Designing a minibinder against a TetR-type helix-turn-helix protein

The site on this target, an HTH TetR-type domain-containing protein, is a mostly helical surface where hydrocarbon side chains lie among acidic and basic ones. A binder must cover the nonpolar parts without stripping water from charges it cannot pair. All structures and binding effects described here are computed, and none has been measured.

Target sequence: MDCQVDSKPRWERRKEARPKELLASAIELFVERGFASTRLEDVARRAGVSKGTLYLYYANKEDLFKAVVRQTILPMIDDAETSVAEFDGNSAELLRQVILSWWVRIGATKASGISKLILAEADNFPEMARFYQEEVMARGMRMISNMLERGIRRGEFRAIDVSQTAQVLIAPLLMLSTWKHTIAPCDRCDLQPEAFLEAFLDITLHGLLPASR

Starting sequence of the 92-residue binder: GKLSEEEFQEKKKELYLKLQLEALKKVERSSSSSSSSSDEDEERRLRRIRGKANLLANEEFYLISKEQGDGLPFNFNFIDEVKDEAFRRFRE

Modelled complex:
């Protein structure tokens, strides 16, 4: 599917839009073809720029990949970290808000295909895998753990193994992203992503609450 | 009574822009009225407002998408455009 951002209705559009167009083209090709099979000249051609112009912005395919992640995934993580630090509501509300924000910004978008790409190609591209682990996975894990710890401290969640529970919460979301980009296009599975996410949230949030008396 | 695809997309963008602007204003109102004493402090304040509003608005975006049942296309470019435009108007 061609993800052409058609925002050209504005007359004042500036030259800096070219890096954004390059990144949009890169994520499409990475998700469509995989990291190994994507060539920089194909990214340039899809974005409507020369290969030389692409090299002015990115030295190689790994640099381009890192820029894609920084433009598409890290802003949501930054926003979530800010909210977790200063949230006024209870921890169940916070957890729901962060997970739904992940879905809207990443899970339901082509950016979730980056998770599939890492899972499939990490062994062959260790620098890419290390970057993603450090900037995305470790921060996401820490954020989930912080929210669980907050809920326990405040008496809003029952006592649990924070490290293992955070892993348990992340695994279904990762599976949903992978399923969406591998099997869901076949139109033969019964998985409905929003229904899955609602079931996940329902089980998770009820499972974290103290037992009713 | 189905709207044209263009009319539907325009109405969707208007709705999301309204929700994002409302989130920004709501977050600003709940902020302390304590003064900012430097440009760096103001930029830090605006980043915090933007981050909180972005998450708050995302929950609303999800609820609208689920309520309509049409699997609203969550495209990161669309969402970025809405958030950038809303923030630009908020700062005016």
């Amino acid at each position: 599917m061609d993800c052409q951002v058609d925002s050209k209705p504005r007359w004042e559009r500036r030259k800096e839009a070219r890096p954004k167009e390059l990144l949009a083209s890169a994520i499409e090709l990475f998700v469509e073809r995989g990291f190994a099979s994507t060539r920089l000249e194909d990214v340039a051609r899809r974005a409507g720029v020369s290969k030389g112009t692409l090299y002015l912005y990115y030295a190689n395919k790994e640099d381009l990949f890192k820029a894609v992640v920084r433009q598409t995934i890290l802003p949501m993580i930054d926003d979530a970290e800010t909210s977790v630090a200063e949230f006024d509501g209870n921890s169940a509300e916070l957890l729901r808000q962060v997970i739904l924000s992940w879905w809207v910004r990443i899970g339901a978008t082509k950016a979730s295909g980056i998770s599939k790409l890492i899972l499939a190609e990490a062994d062959n591209f260790p620098e890419m895998a290390r970057f993603y682990q450090e900037e995305v996975m470790a921060r996401g894990m820490r954020m989930i753990s912080n929210m669980l710890e907050r809920g326990i401290r405040r008496g809003e969640f029952r006592a649990i193994d924070v490290s293992q529970t955070a892993q348990v919460l992340i695994a279904p979301l990762l599976m949903l992203s992978t399923w969406k980009h591998t099997i869901a296009p076949c139109d033969r599975c019964d998985l409905q992503p929003e229904a899955f996410l609602e079931a996940f949230l329902d089980i998770t949030l009820h499972g974290l609450l103290p037992a009713s008396r | 009574g189905k709207l044209s695809e263009e009319e539907f997309q325009e109405k969707k963008k208007e709705l999301y822009l309204k929700l994002q602007l409302e989130a920004l204003k709501k977050v600003e109102r709940s902020s302390s009225s304590s003064s900012s004493s430097s440009d760096e402090d103001e930029e830090r304040r605006l980043r915090r407002i933007r981050g909180k509003a972005n998450l708050l608005a995302n929950e609303e975006f999800y609820l609208i998408s689920k309520e309509q049942g049409d699997g609203l296309p969550f495209n990161f470019n669309f969402i970025d455009e809405v958030k950038d435009e809303a923030f630009r108007r908020f700062r005016e």

Every swap is in the binder, and each candidate is compared with the working design, the best so far.

(1) The first candidate has arginine in place of Lys66, a helix 2 residue paired with target Glu198, and valine in place of Phe76, a loop residue lying against target Ile27 and Thr72. The pair is expected to enhance affinity and is carried forward. Arg66 keeps the salt bridge, while Val76 meets target Thr72 and Arg105. Binder Ile79 also reaches that arginine, so the smaller side chain may let the loop settle closer.

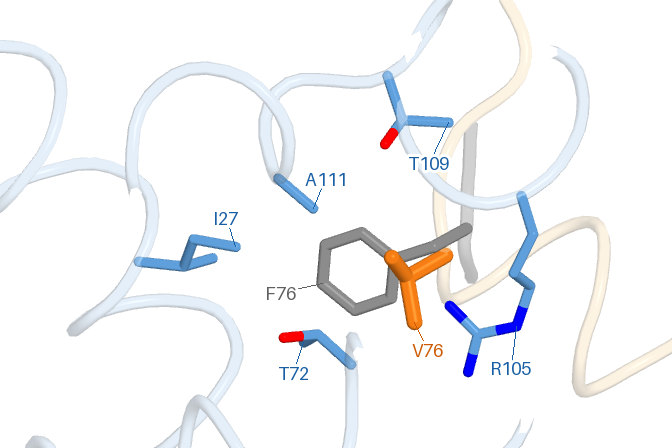
Valine in place of Phe76 near target Ile27, Thr72 and Arg105, with the old side chain gray, the new one orange and target residues blue. These views use one predicted model apiece and draw its polar contacts as dashes; the discussion ignores those that don't recur across predictions.

(2) Tyrosine in place of Arg66, the partner of target Glu198, accompanies serine in place of Phe74, which rests on target Val104. The predicted loss is large. No reliable binding arrangement emerges, possibly because a charge pair and a nonpolar contact disappear together.

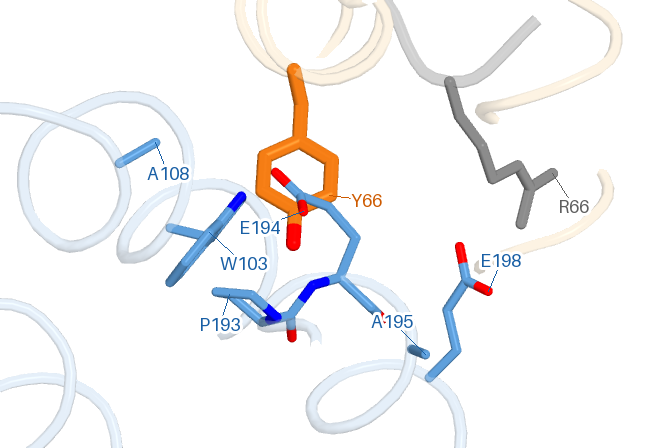
Tyrosine in place of Arg66, overlaid on the earlier pose near target Glu194 and Glu198.

(3) Tyrosine in place of Arg66 returns, now with glutamate in place of Asp80, which bridges from helix 3 to target Arg105. This candidate comes out far behind in the prediction, again without a dependable pose. The shared swap suggests that target Glu198 needs a positive partner.

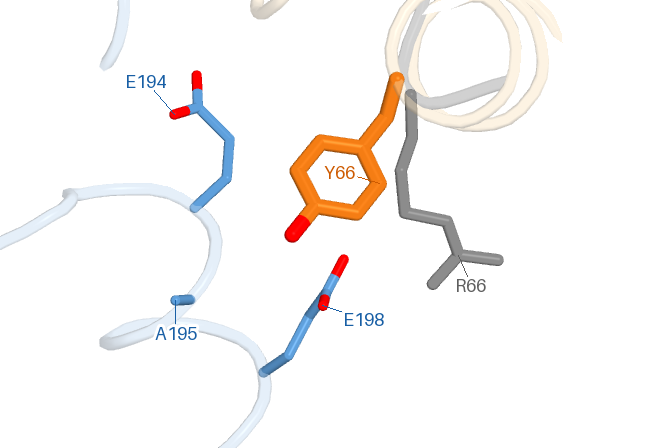
Tyrosine in place of Arg66, superimposed on the earlier pose beside target Ala195 and Glu198.

(4) The loop receives aspartate in place of Asn75, which grazes target Thr109, and leucine in place of Asn77, which skims target Lys20, Ala24 and Gln71. A predicted gain makes this the working design. Asp75 has no lasting contact, but Leu77 nestles against target Ala24, Ile27 and Gln71, plausibly burying nonpolar surface. The binder also shifts: helix 2 leaves target Asp79 and engages Ser83 and Asp88.

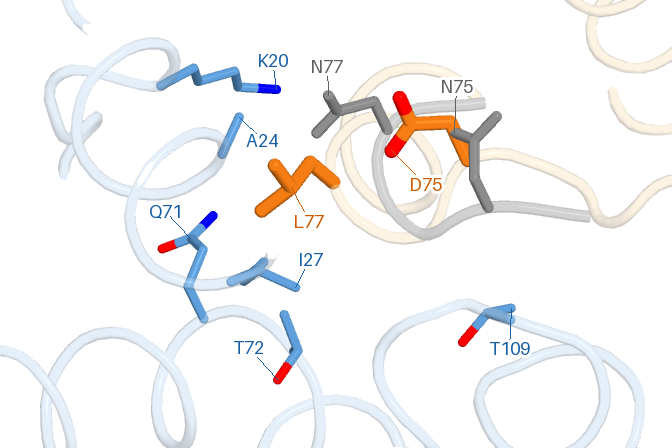
Leucine in place of Asn77 and aspartate in place of Asn75, near target Ala24, Ile27, Gln71 and Thr109.

(5) This candidate puts leucine in place of Glu59, which bonds to target Arg96 and Gln97 and touches Leu100, and threonine in place of Val76, seated among target Thr72, Thr109 and Ala111. It is expected to reduce affinity sharply. Thr76 adds hydrogen bonds, but Leu59 merely touches target Gln97, and binder Arg66 now lies near the like-charged target Arg96. The lost charge pairing probably outweighs the new bonds.

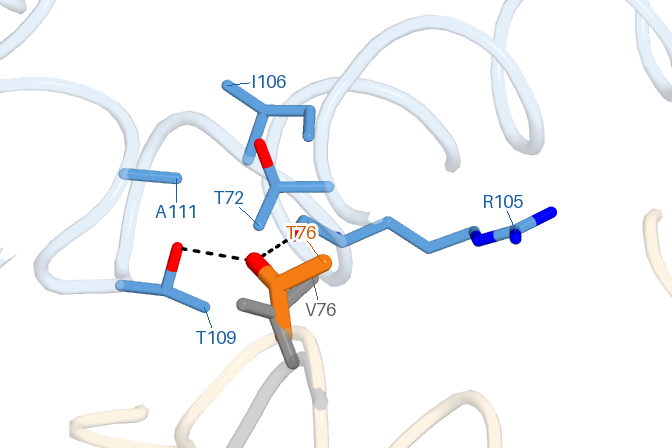
Threonine in place of Val76, with target Thr72, Arg105 and Thr109.

(6) Glutamine in place of Leu55, which sits among target Ser83, Phe87, Gln97 and Val98, joins lysine in place of Arg88, which has no stable target contact. The result is far inferior by the score. The pose moves, and Gln55 hydrogen-bonds to target Ser101 while leaving Phe87 and Val98. A polar amide seems ill suited to that greasy patch.

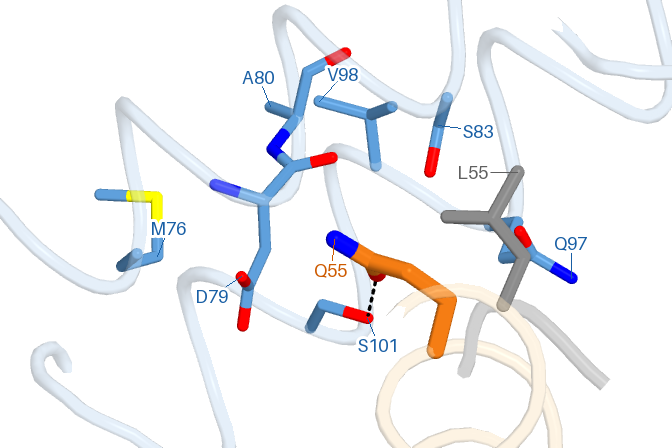
Glutamine in place of Leu55, with target Asp79, Gln97, Val98 and Ser101.

(7) Helix 2 takes alanine in place of Gly51, whose backbone bonds to target Ser83; arginine in place of Lys52, paired with target Asp88; and arginine in place of Asn54, which only brushes the target. The trio comes out behind in the prediction. Ala51 touches target Asp79 and Thr82, and Arg54 pairs with that aspartate, but Arg52 forms no salt bridge. Losing that bridge, along with binder Leu55's contact with target Phe87, may explain the setback.

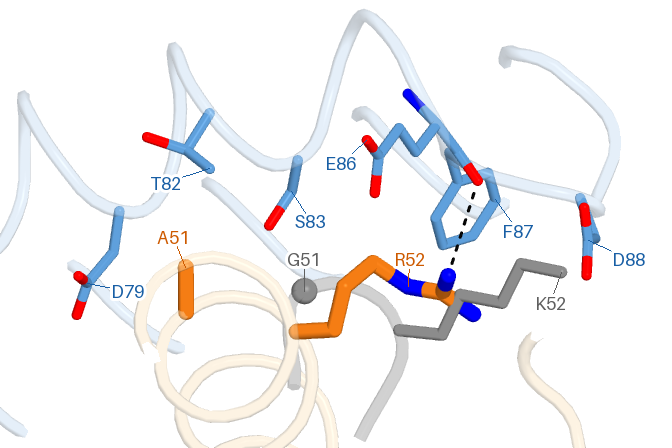
Arginine in place of Lys52 and alanine in place of Gly51, near target Thr82, Ser83 and Asp88.

(8) Arginine in place of Asn54 recurs with lysine in place of Arg48, which bridges to target Glu86, and glutamate in place of Ser32, a loop residue without steady target contact. A large predicted loss follows. Lys48 touches target Glu86 without a salt bridge, while Arg54 again pairs with target Asp79. That new pair apparently cannot replace an existing one, and may itself be unhelpful.

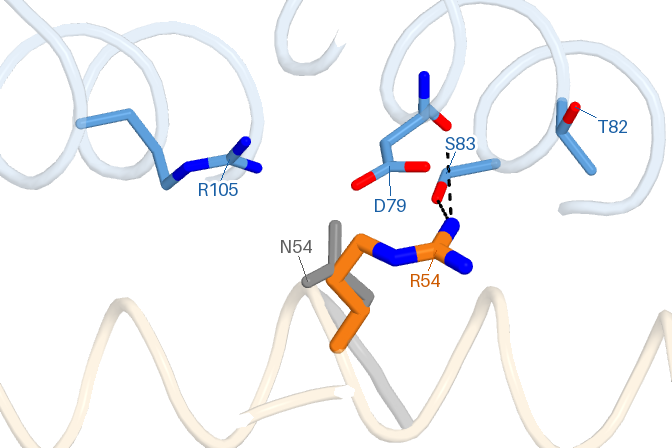
Arginine in place of Asn54, with target Asp79, Thr82 and Ser83.

(9) Lysine in place of Arg50, which has no persistent target partner, comes with alanine in place of Pro73, at the fringe of target Ala108 and Thr109. The candidate falls far behind in the prediction, and its placement is uncertain. The contacts do not explain this, though proline may be stiffening the loop.

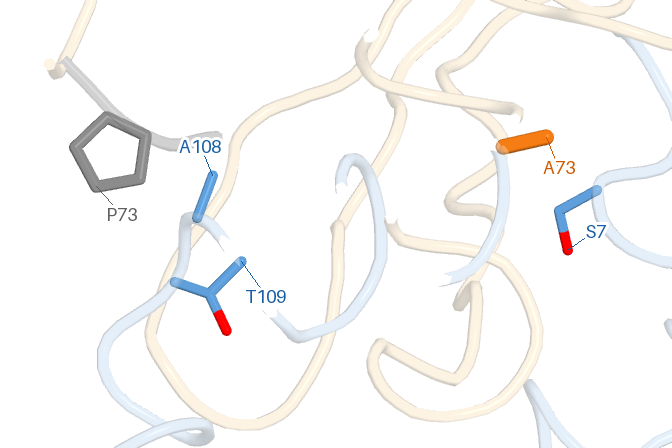
Alanine in place of Pro73, overlaid on the earlier pose near target Ala108 and Thr109.

(10) Valine in place of Glu59, the partner of target Arg96 and Gln97, is combined with isoleucine in place of Phe78, which grazes target Lys20, and leucine in place of Arg91, which has no steady contact. These swaps are expected to reduce affinity greatly. No trustworthy pose results. As in candidate 5, removing the glutamate's charge is a plausible cause.

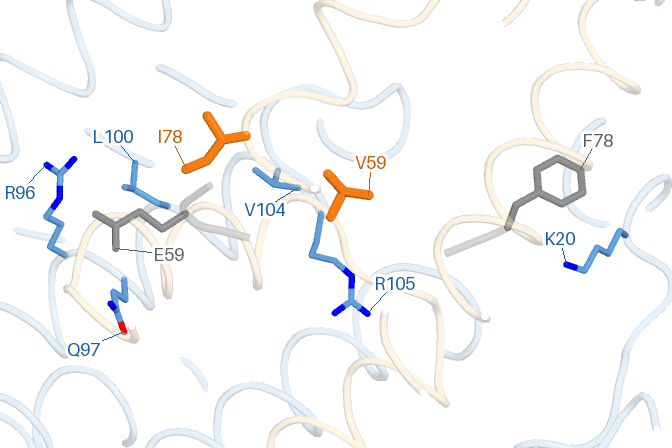
Valine in place of Glu59 and isoleucine in place of Phe78, overlaid on the earlier pose near target Lys20, Arg96 and Gln97.

(11) The loop takes lysine in place of Pro73 and arginine in place of Phe74, where both old residues lightly touch target Thr109. By the score this is much inferior, and no convincing pose forms. The loop may need its proline, or may tolerate two added positive charges poorly.

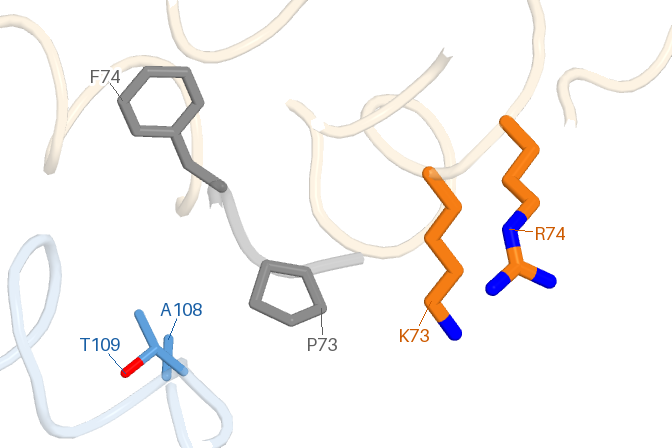
Lysine in place of Pro73 and arginine in place of Phe74, overlaid on the earlier pose near target Ala108 and Thr109.

(12) Alanine in place of Gly51, the backbone partner of target Ser83, is joined by lysine in place of Leu63 and leucine in place of Phe74, which skim target Arg96 and Thr109 respectively. The candidate comes out ahead in the prediction and becomes the working design. Ala51 keeps the hydrogen bond and fits against target Thr82 and Ser83, while the other two swaps make little or no contact. Alanine may fill a small gap and steady the helix, though in candidate 7 it accompanies a predicted loss.

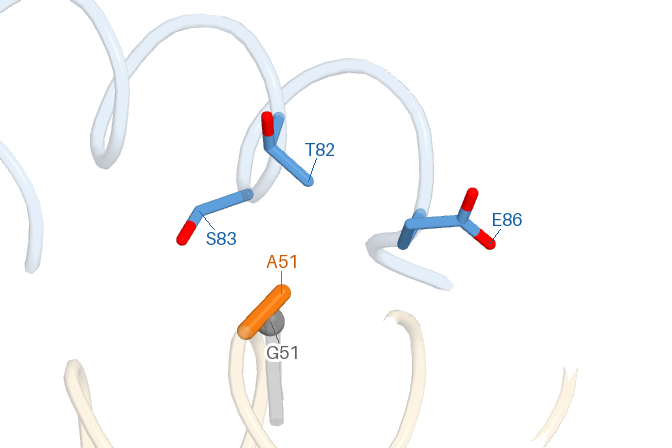
Alanine in place of Gly51, with target Thr82, Ser83 and Glu86.

(13) Next come phenylalanine in place of Leu55, on the patch around target Phe87; tryptophan in place of Tyr62, which lies on target Leu100 and Trp103 and hydrogen-bonds to Glu198; and proline in place of Glu81, paired with target Lys20. The predicted loss is severe. Phe55 touches more residues, but Trp62 lacks the hydrogen bond and Pro81 the salt bridge. Extra bulk seemingly cannot repay those losses, and proline may distort helix 3.

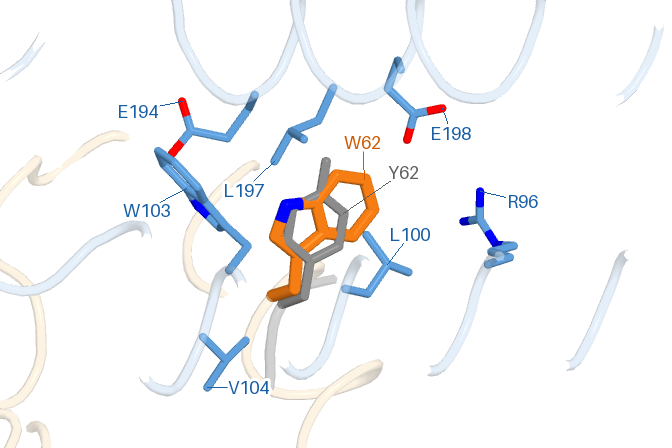
Tryptophan in place of Tyr62, with target Leu100, Trp103 and Glu198.

(14) Histidine in place of Tyr16, a helix 1 residue grazing target Val104 and Arg105, accompanies phenylalanine in place of Leu77, which now contacts target Leu23, Ala24 and Ile27. The pair is markedly inferior by the score. His16 has no steady contact. Phe77 spreads toward target Gln71 and Thr72, giving up Ile27 and a backbone hydrogen bond to Lys20, so the ring may be too broad.

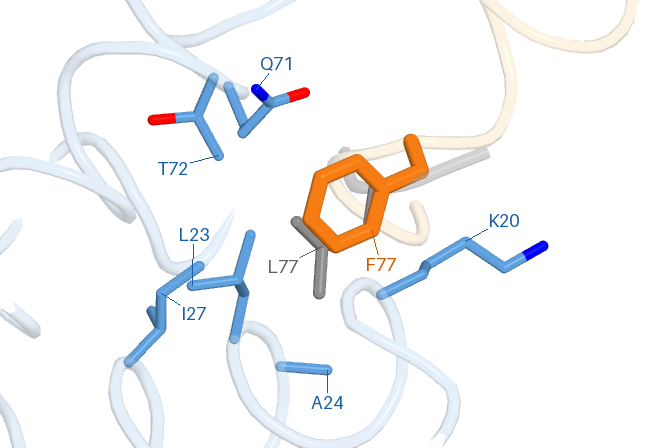
Phenylalanine in place of Leu77, with target Lys20, Leu23, Ala24 and Ile27.

(15) Methionine in place of Leu55, beside target Phe87, comes with aspartate in place of Leu77, beside target Leu23 and Ile27. The prediction leaves this candidate far behind. Met55 misses the phenylalanine, and Asp77 pairs with target Lys110 but approaches the like-charged Glu28. Both nonpolar patches are probably less well covered.

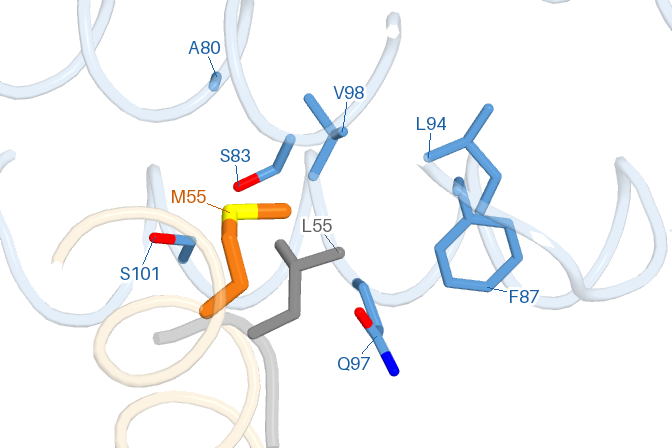
Methionine in place of Leu55, with target Ser83, Phe87, Gln97 and Val98.

Candidate 12 is the best overall, far superior to the start by the score, with a confidently predicted interface. It carries Ala51, Lys63, Arg66, Leu74, Asp75, Val76 and Leu77.

Final sequence: GKLSEEEFQEKKKELYLKLQLEALKKVERSSSSSSSSSDEDEERRLRRIRAKANLLANEEFYKISREQGDGLPLDVLFIDEVKDEAFRRFRE

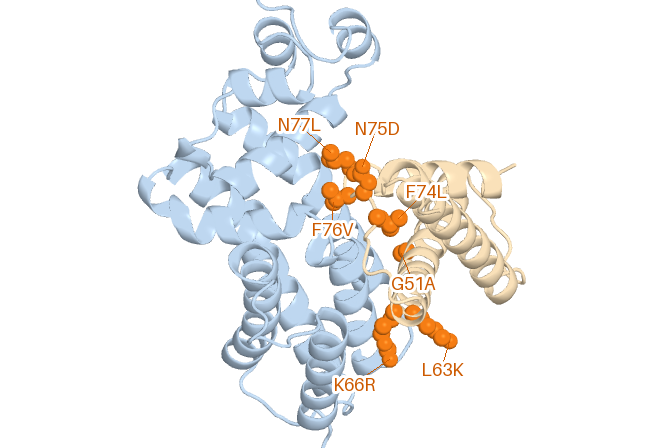
The final complex, with the target pale blue, the binder pale orange and side chains that differ from the start as orange spheres.

Because no swap is tested alone, advice on individual positions remains inference. The predictions favor leucine at binder position 55, against target Phe87 and Val98, and at 77, against target Leu23, Ala24 and Ile27. They favor compact Ala51 and Val76, a nonpolar residue at 74, and Tyr62 reaching across target Leu100 and Trp103 to Glu198. Around these, binder Arg48, Lys52 and Arg66 pair with target Glu86, Asp88 and Glu198, while binder Glu59, Asp80 and Glu81 pair with target Arg96, Arg105 and Lys20. The predictions argue against breaking those pairs, replacing binder Pro73, placing arginine at 54, or exchanging the leucines at 55 and 77 for polar, aromatic or longer side chains.